User: How does a binder grip a site that combines a strand's exposed backbone, which needs hydrogen-bond partners, with helices bearing both greasy and charged side chains? The target is a bacterial type II toxin-antitoxin system antitoxin of the RelB/DinJ family.

Target sequence: MGQMVEVALEIDVALKEQAEKVFAENGLTLEQATILFFEETVRLGKLPFELDEDLKQYIAEQPDTPASDSAGSVRA

Starting 94-residue minibinder: DVLTFRVPAKLLREALKVLTATLRENINSPVAAKQARIIASLMEAYAEAVDPEGGRRVIRLARRVKRDPSNKKLVLEFIDAAEEFLEEQEAADN

Computed backbone of the complex, before any changes:
């Protein structure tokens, strides 16, 4: 199993709740979605989604809150 | 609010290698500051867990990046320290 690291990231409450609903509709918790993101990033050797100019602009326009793993914004 | 999760140290190490490289490649991107803040938070948690004494420099830089993530010179210095620390941890595991 190896050593586990506990991570705490600040997240906007509304974003967290919205992301939890979306992931729950797909049978996932936020933690499971975060682990999947890490696993896919390692497997691919790159972010598992495209950071096109539209997505970059969207992310840049969001309020300055600590990043959330729920929307993949941690990796954007 | 706070998102907490547990992740295997080796998985996080390998993910951080990819994430720091991505941040370096995109240092001039409009999203770089947000990426830097997140990556610094992840790196701090990783280094504190696996080798806080050996990771003292990268932890200090991570904390500074979290406070000033738009500072490109600081972020690049952090990335250099992070990559060095990650390579040290990988070598220790091999």
């Amino acid at each position: 199993m190896g050593q586990m690291v506990e991570v705490a990231l600040e997240i906007d409450v509304a974003l967290k709740e919205q992301a939890e609903k979306v992931f729950a509709e797909n049978g996932l918790t936020l933690e499971q979605a975060t682990i999947l993101f890490f696993e896919e990033t390692v497997r691919l050797g790159k972010l598992p989604f495209e950071l096109d100019e539209d997505l970059k602009q969207y992310i840049a326009e969001q309020p300055d809150t600590p990043a959330s793993d729920s929307a993949g914004s941690v990796r954007a | 609010d706070v998102l907490t999760f547990r992740v295997p140290a080796k998985l996080l190490r390998e993910a951080l290698k990819v994430l720091t490289a991505t941040l370096r490649e995109n240092i001039n991107s409009p999203v770089a500051a947000k990426q830097a803040r997140i990556i610094a938070s992840l790196m701090e948690a990783y280094a504190e867990a696996v080798d806080p004494e050996g990771g003292r420099r990268v932890i200090r830089l991570a904390r500074r990046v979290k406070r000033d993530p738009s500072n490109k010179k600081l972020v690049l210095e952090f990335i250099d320290a992070a990559e060095e620390f990650l390579e040290e941890q990988e070598a220790a595991d091999n």

Advisor: This binder pairs its opening strand with the target's strand and lays two helices against the surrounding surface. Structures and binding changes alike are computed rather than measured, reflecting how a model judges each variant's interface.

User: On the binder, Ala9 hydrogen-bonds to the backbone of target Gln3, and Thr22 touches target Leu47. What about Ala9 to His with Thr22 to Phe?

Advisor: Computed binding is about the same, so the start remains the best design so far. His9 keeps the backbone bond, and Phe22 reaches target Leu51 as well. Both positions seem to have room for a ring.

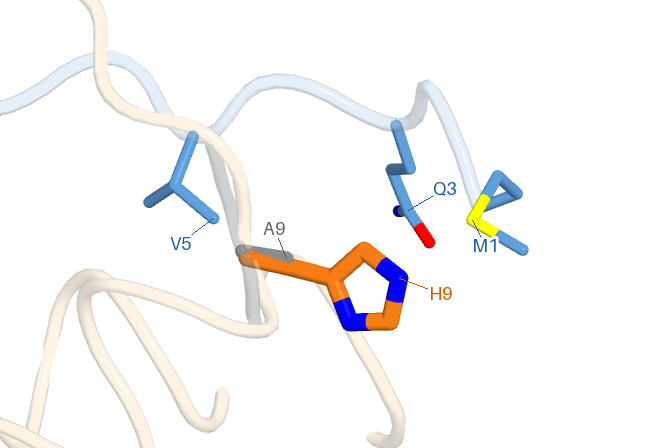
Ala9 to His near target Met1, Gln3 and Val5, with the old side chain gray, the new one orange and target residues blue. Only one of the repeated predictions is pictured each time, with dashes for its possible hydrogen bonds; the text counts only contacts that most of the models share.

User: And Asp1 to Trp with Phe5 to Asn? Asp1 forms a salt bridge with target Lys16, while Phe5 sits among target Val7, Leu9, Glu31, Thr34 and Phe38.

Advisor: This mutant comes out behind in the prediction and is dropped. Both residues keep their strand pairing, but the salt bridge goes, and Asn5 hydrogen-bonds to target Glu31 while giving up the hydrophobic contacts. Emptying that pocket is a plausible cause, though either mutation could contribute.

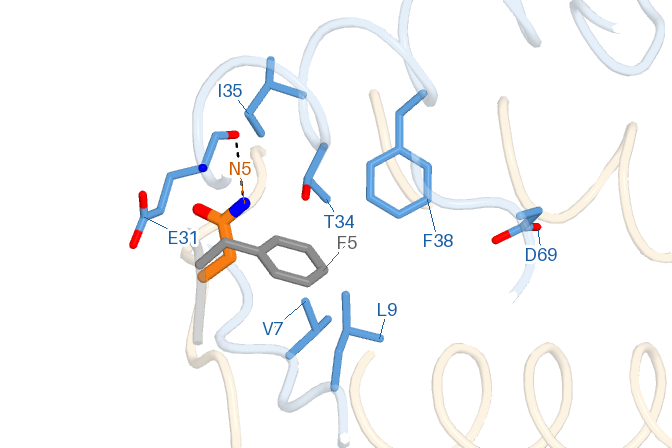
Phe5 to Asn among target Val7, Leu9, Glu31, Thr34 and Phe38.

User: Strand residue Leu3 touches target Leu30, and Val31, in the binder's second helix, meets target Lys56 and Ile59. How does Leu3 to Met with Val31 to Trp fare?

Advisor: It comes out roughly level in the prediction, and neither mutation is kept. Met3 preserves leucine's contacts, and Trp31 adds target Leu51. Other hydrophobic side chains can apparently do these jobs.

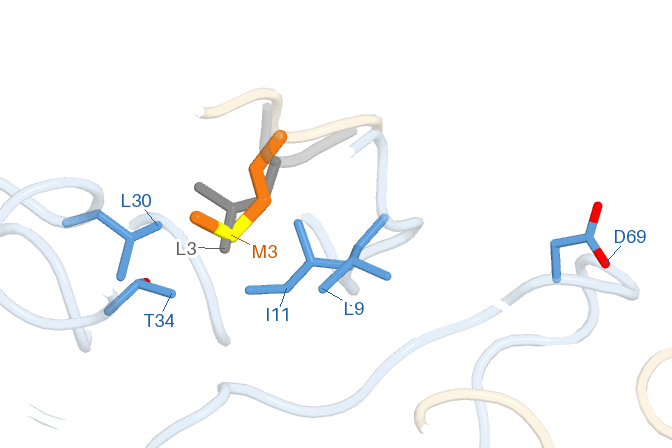
Leu3 to Met beside target Leu9, Ile11 and Leu30.

User: What about Leu19 to Gly in the first helix? The leucine only grazes target Phe37, Phe38, Thr41 and Leu47.

Advisor: Computed binding goes down, so leucine stays. Gly19 makes no lasting contact, and binder Leu12 loses target Phe38. Glycine probably loosens the helix or leaves a gap that unsettles its neighbours.

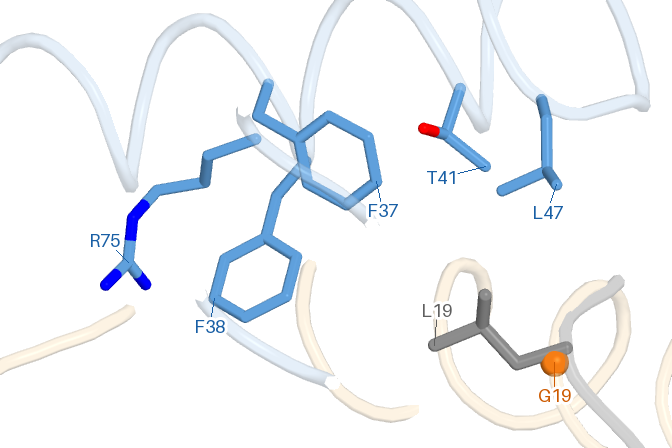
Leu19 to Gly near target Phe37, Phe38, Thr41 and Leu47.

User: Binder Leu11 rests against target Phe38 and Glu39, and binder Gln35 brushes target Leu51. What happens with Leu11 to Arg and Gln35 to Val?

Advisor: The pair falls behind the start in the prediction. Arg11 forms a salt bridge with target Glu39 but leaves Phe38, and Val35 has no stable contact. The charge pair may be poor compensation for covering an aromatic ring, although the mutations' effects are not separated.

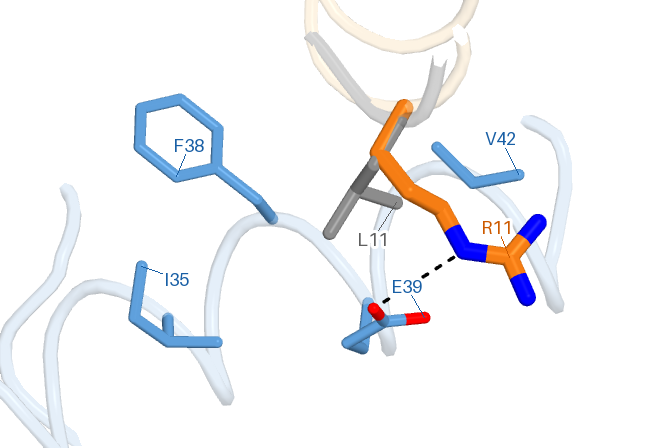
Leu11 to Arg beside target Ile35, Phe38, Glu39 and Val42.

User: And Val18 to His, where the first helix meets target Thr41, Gly45 and Lys46?

Advisor: Computed binding drops, and valine is retained. His18 touches only target Gly45, suggesting that a larger, polar ring fits this spot less well than a compact, branched side chain.

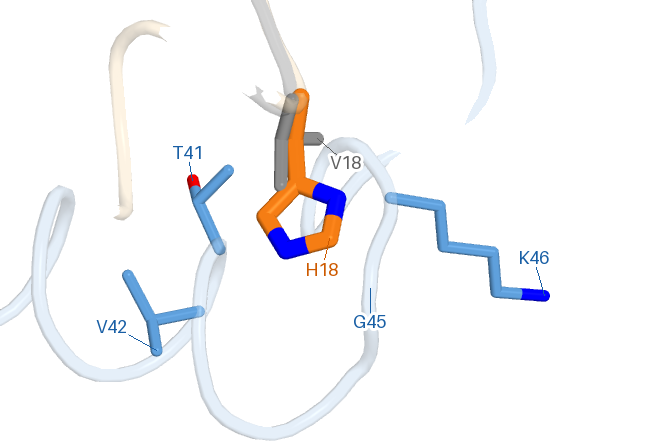
Val18 to His near target Thr41, Gly45 and Lys46.

User: What does Asp1 to Ser do? Besides its salt bridge to target Lys16, Asp1 pairs with the backbone of target Ile11 and touches Val13.

Advisor: Computed binding goes up, making this the best design so far. Ser1 gives up the salt bridge, keeps the other contacts and also rests against target Ile11. A small neutral residue may suit these hydrophobic neighbours better, but the contacts explain the gain only weakly.

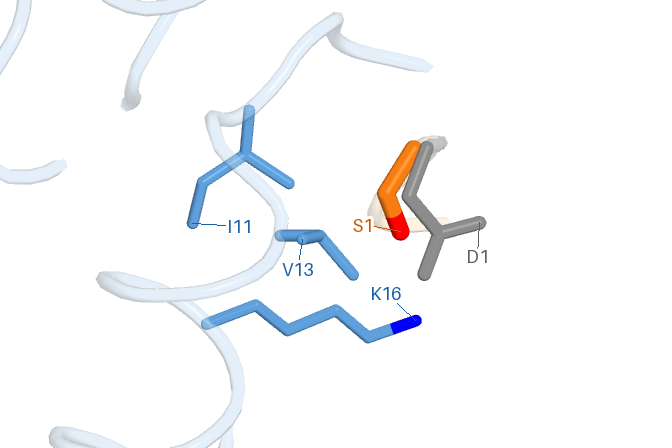
Asp1 to Ser beside target Ile11, Val13 and Lys16.

User: With Ser1 in place, what about Pro30 to Lys and Arg37 to Ile? Pro30, in a loop, touches target Lys56, while Arg37, in the second helix, has no consistent partner.

Advisor: Computed binding hardly moves, so neither is carried forward. Lys30 adds a salt bridge to target Glu53 and a hydrogen bond to Gln57, while binder Leu42 loses target Leu9. Ile37 finds no partner. Competition from water may limit the value of the new polar bonds.

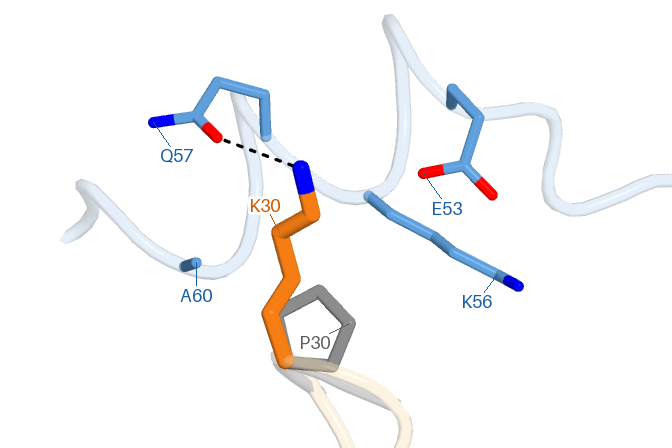
Pro30 to Lys near target Glu53, Lys56 and Gln57.

User: Pro8 ends the binder's strand against target Met4. How does Pro8 to Phe fare together with Pro30 to Tyr, beside target Lys56?

Advisor: It comes out far behind in the prediction and is discarded. The binder can no longer be placed reliably, so there are no new contacts to interpret. Lysine was tolerated at position 30, which casts suspicion on position 8 without clearing the tyrosine.

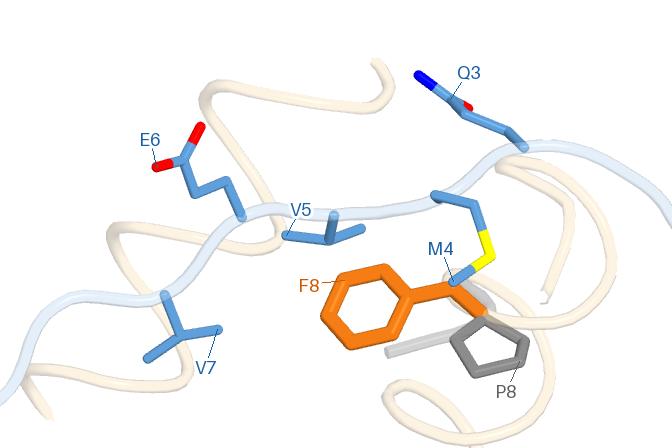
Pro8 to Phe, laid onto the earlier design's pose, near target Gln3, Met4 and Val5.

User: What about Leu11 to Ala, at the contact with target Phe38 and Glu39, plus Arg37 to Leu at that unpartnered position?

Advisor: Computed binding goes down sharply, and both are left out. Leu37 reaches target Pro66, but Ala11 merely skims target Val42. Elsewhere, binder Val7 loses target Ile35, and binder Thr22 loses target Leu47. Both mutants lacking Leu11 lose its contact with target Phe38, a plausible shared cause, though each carries another mutation.

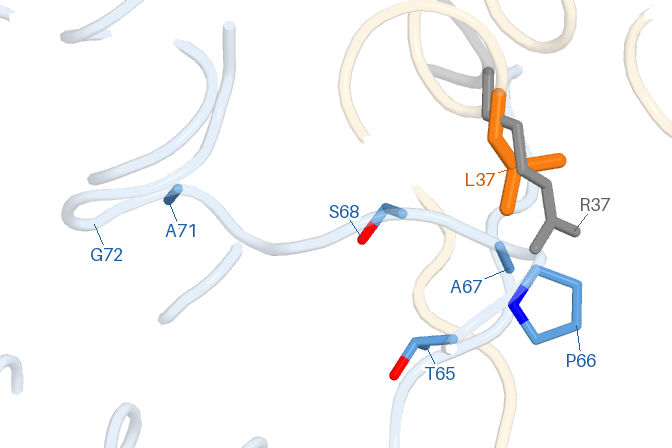
Arg37 to Leu near target Thr65, Pro66 and Ala67.

User: And Leu3 to Met alone, where leucine meets target Leu30?

Advisor: The prediction is essentially unchanged, and Leu3 stays. Met3 keeps the strand pairing and gains target Ile11, while binder Ser1 stops resting against that residue. This looks like a reshuffling of contacts.

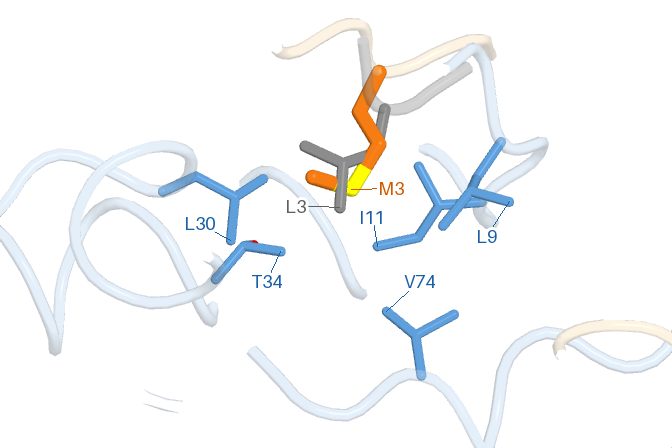
Leu3 to Met among target Leu9, Ile11, Leu30 and Thr34.

User: In the binder's second helix, Ala33 makes no regular contact, while Ala49 touches target Val5 and hydrogen-bonds to Gln3. What about Ala33 to Pro with Ala49 to Gln?

Advisor: Computed binding holds about steady, and both alanines remain. Pro33 stays unengaged, and Gln49 adds a hydrogen bond to the backbone of target Glu6. Proline is probably tolerated because it lies near the helix's start, where it disrupts less.

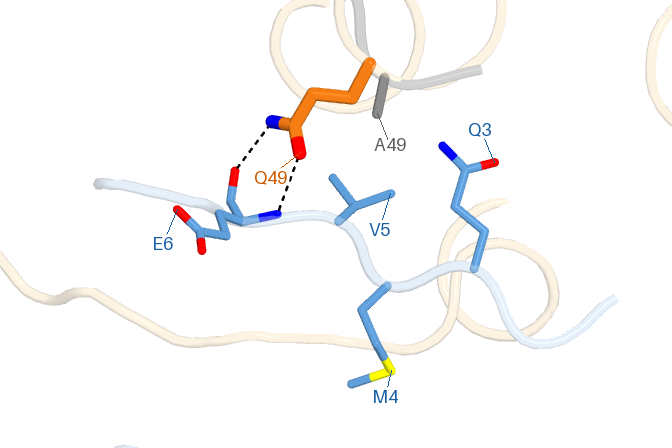
Ala49 to Gln beside target Gln3, Val5 and Glu6.

User: Glu14, in the first helix, leans on target Val42. What does Glu14 to Gln do?

Advisor: It roughly ties in the prediction and is not adopted. Gln14 makes the same contact, so the charge seems unimportant here.

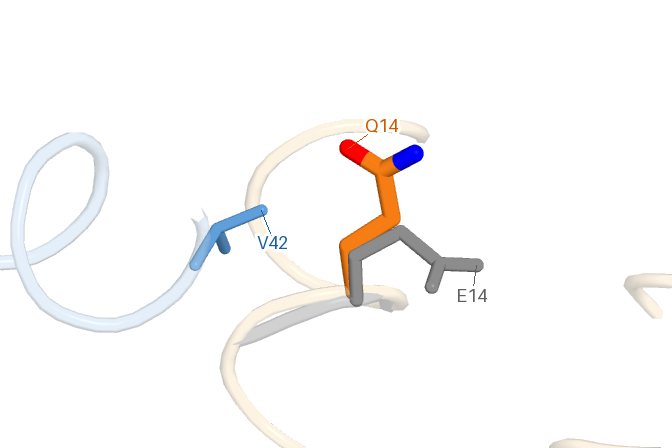
Glu14 to Gln beside target Val42.

User: How about Asn26 to Glu with Gln35 to Met? Asn26, in the first helix, has no stable partner, and Gln35 lightly touches target Leu47 and Leu51.

Advisor: This mutant comes out ahead in the prediction and becomes the best design so far. Glu26 lies against target Leu51 and forms a salt bridge with Lys56, while Met35 just brushes Leu51. Glutamate's reach and charge may help, as may methionine's hydrophobicity, but neither can be credited alone.

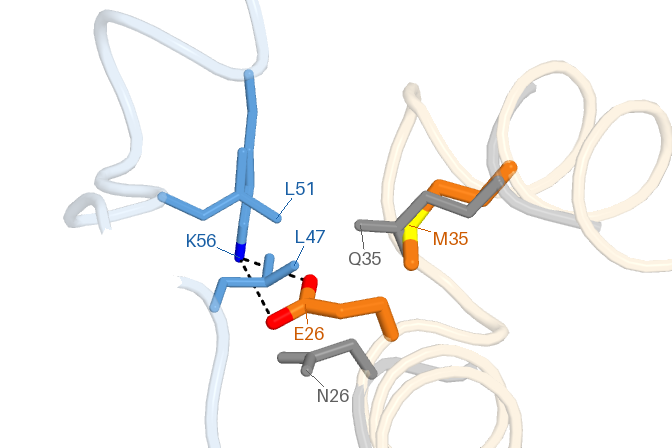
Asn26 to Glu and Gln35 to Met near target Leu47, Leu51 and Lys56.

User: In that design, binder Arg37 forms a salt bridge with target Asp64, and Val31 still meets target Lys56 and Ile59. What about Val31 to Glu with Arg37 to Glu?

Advisor: Computed binding goes down, so neither is kept. Glu31 retains valine's partners, Glu37 loses the salt bridge, and binder Lys34 loses its hydrogen bond to target Ile59. Repulsion from target Asp64 or a charge beside the greasy Ile59 could be responsible.

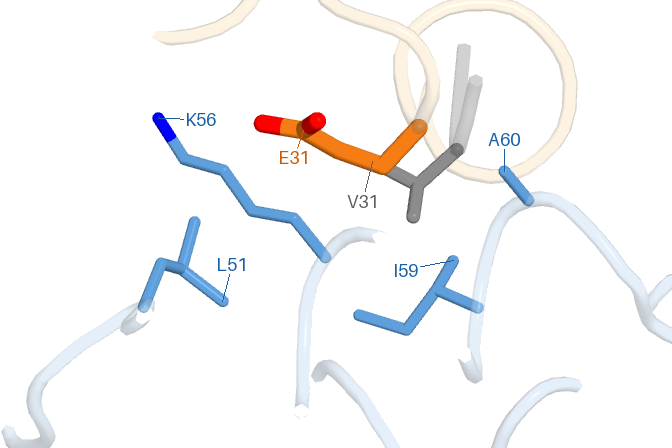
Val31 to Glu near target Leu51, Lys56, Ile59 and Ala60.

User: And Pro8 to Thr, at the contact with target Met4?

Advisor: It lands far behind in the prediction, and proline stays. No dependable bound arrangement emerges, this time from a single mutation. Proline's ring probably sets the bend from strand to helix, which neither threonine nor phenylalanine would enforce.

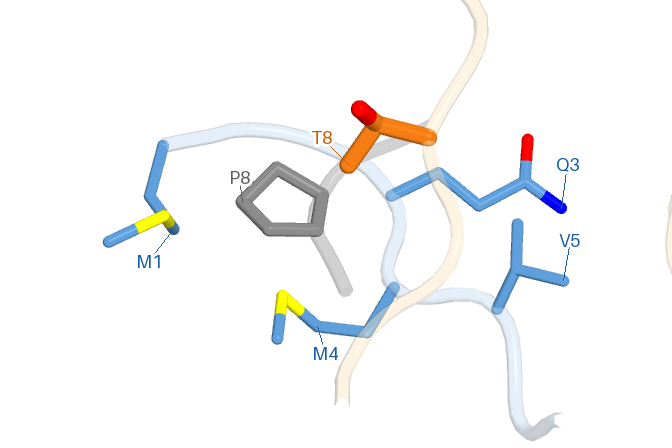
Pro8 to Thr, laid onto the earlier design's pose, near target Gln3, Met4 and Val5.

User: Which design is best overall?

Advisor: The one carrying Asp1 to Ser, Asn26 to Glu and Gln35 to Met. It comes out far ahead of the start in the prediction, with a confidently modelled interface.

Its sequence: SVLTFRVPAKLLREALKVLTATLREEINSPVAAKMARIIASLMEAYAEAVDPEGGRRVIRLARRVKRDPSNKKLVLEFIDAAEEFLEEQEAADN

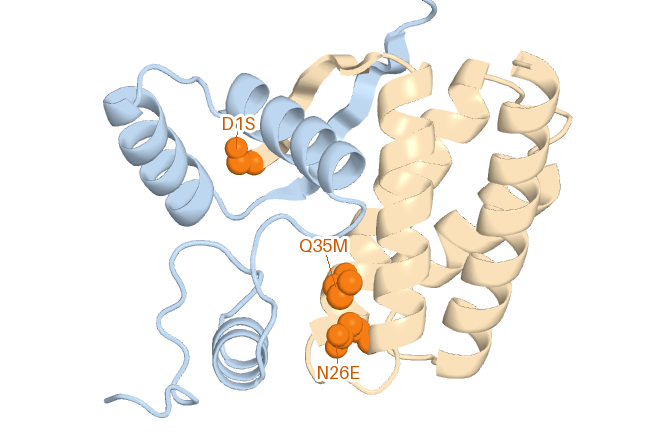
The whole final complex, with the target pale blue, the binder pale orange and side chains that differ from the start as orange spheres.

User: So what does this target want from a binder?

Advisor: The predictions favor a strand paired along target Gln3 through Ile11, beginning with a small neutral Ser1 and ending with Pro8. They also favor hydrophobic cover for target Phe38, supplied by binder Phe5, Leu11, Leu12, Ala15 and Leu42, although the evidence for Phe5 and Leu11 comes from double mutants and the others are unvaried. Nearby, compact Val18 and bulky Leu19 are preferred.

Farther along, the favored binder combines acidic Glu26, facing target Lys56, with Met35 near target Leu51, and keeps basic Arg37 opposite target Asp64. Binder positions 3 and 14 accept conservative swaps.

Above all, the predictions argue against replacing Pro8. They also disfavor glycine at binder position 19 and histidine at 18 and, less certainly, a small polar residue at 5, a small or charged one at 11, and acids at both 31 and 37. An extra contact alone often leaves computed binding unchanged.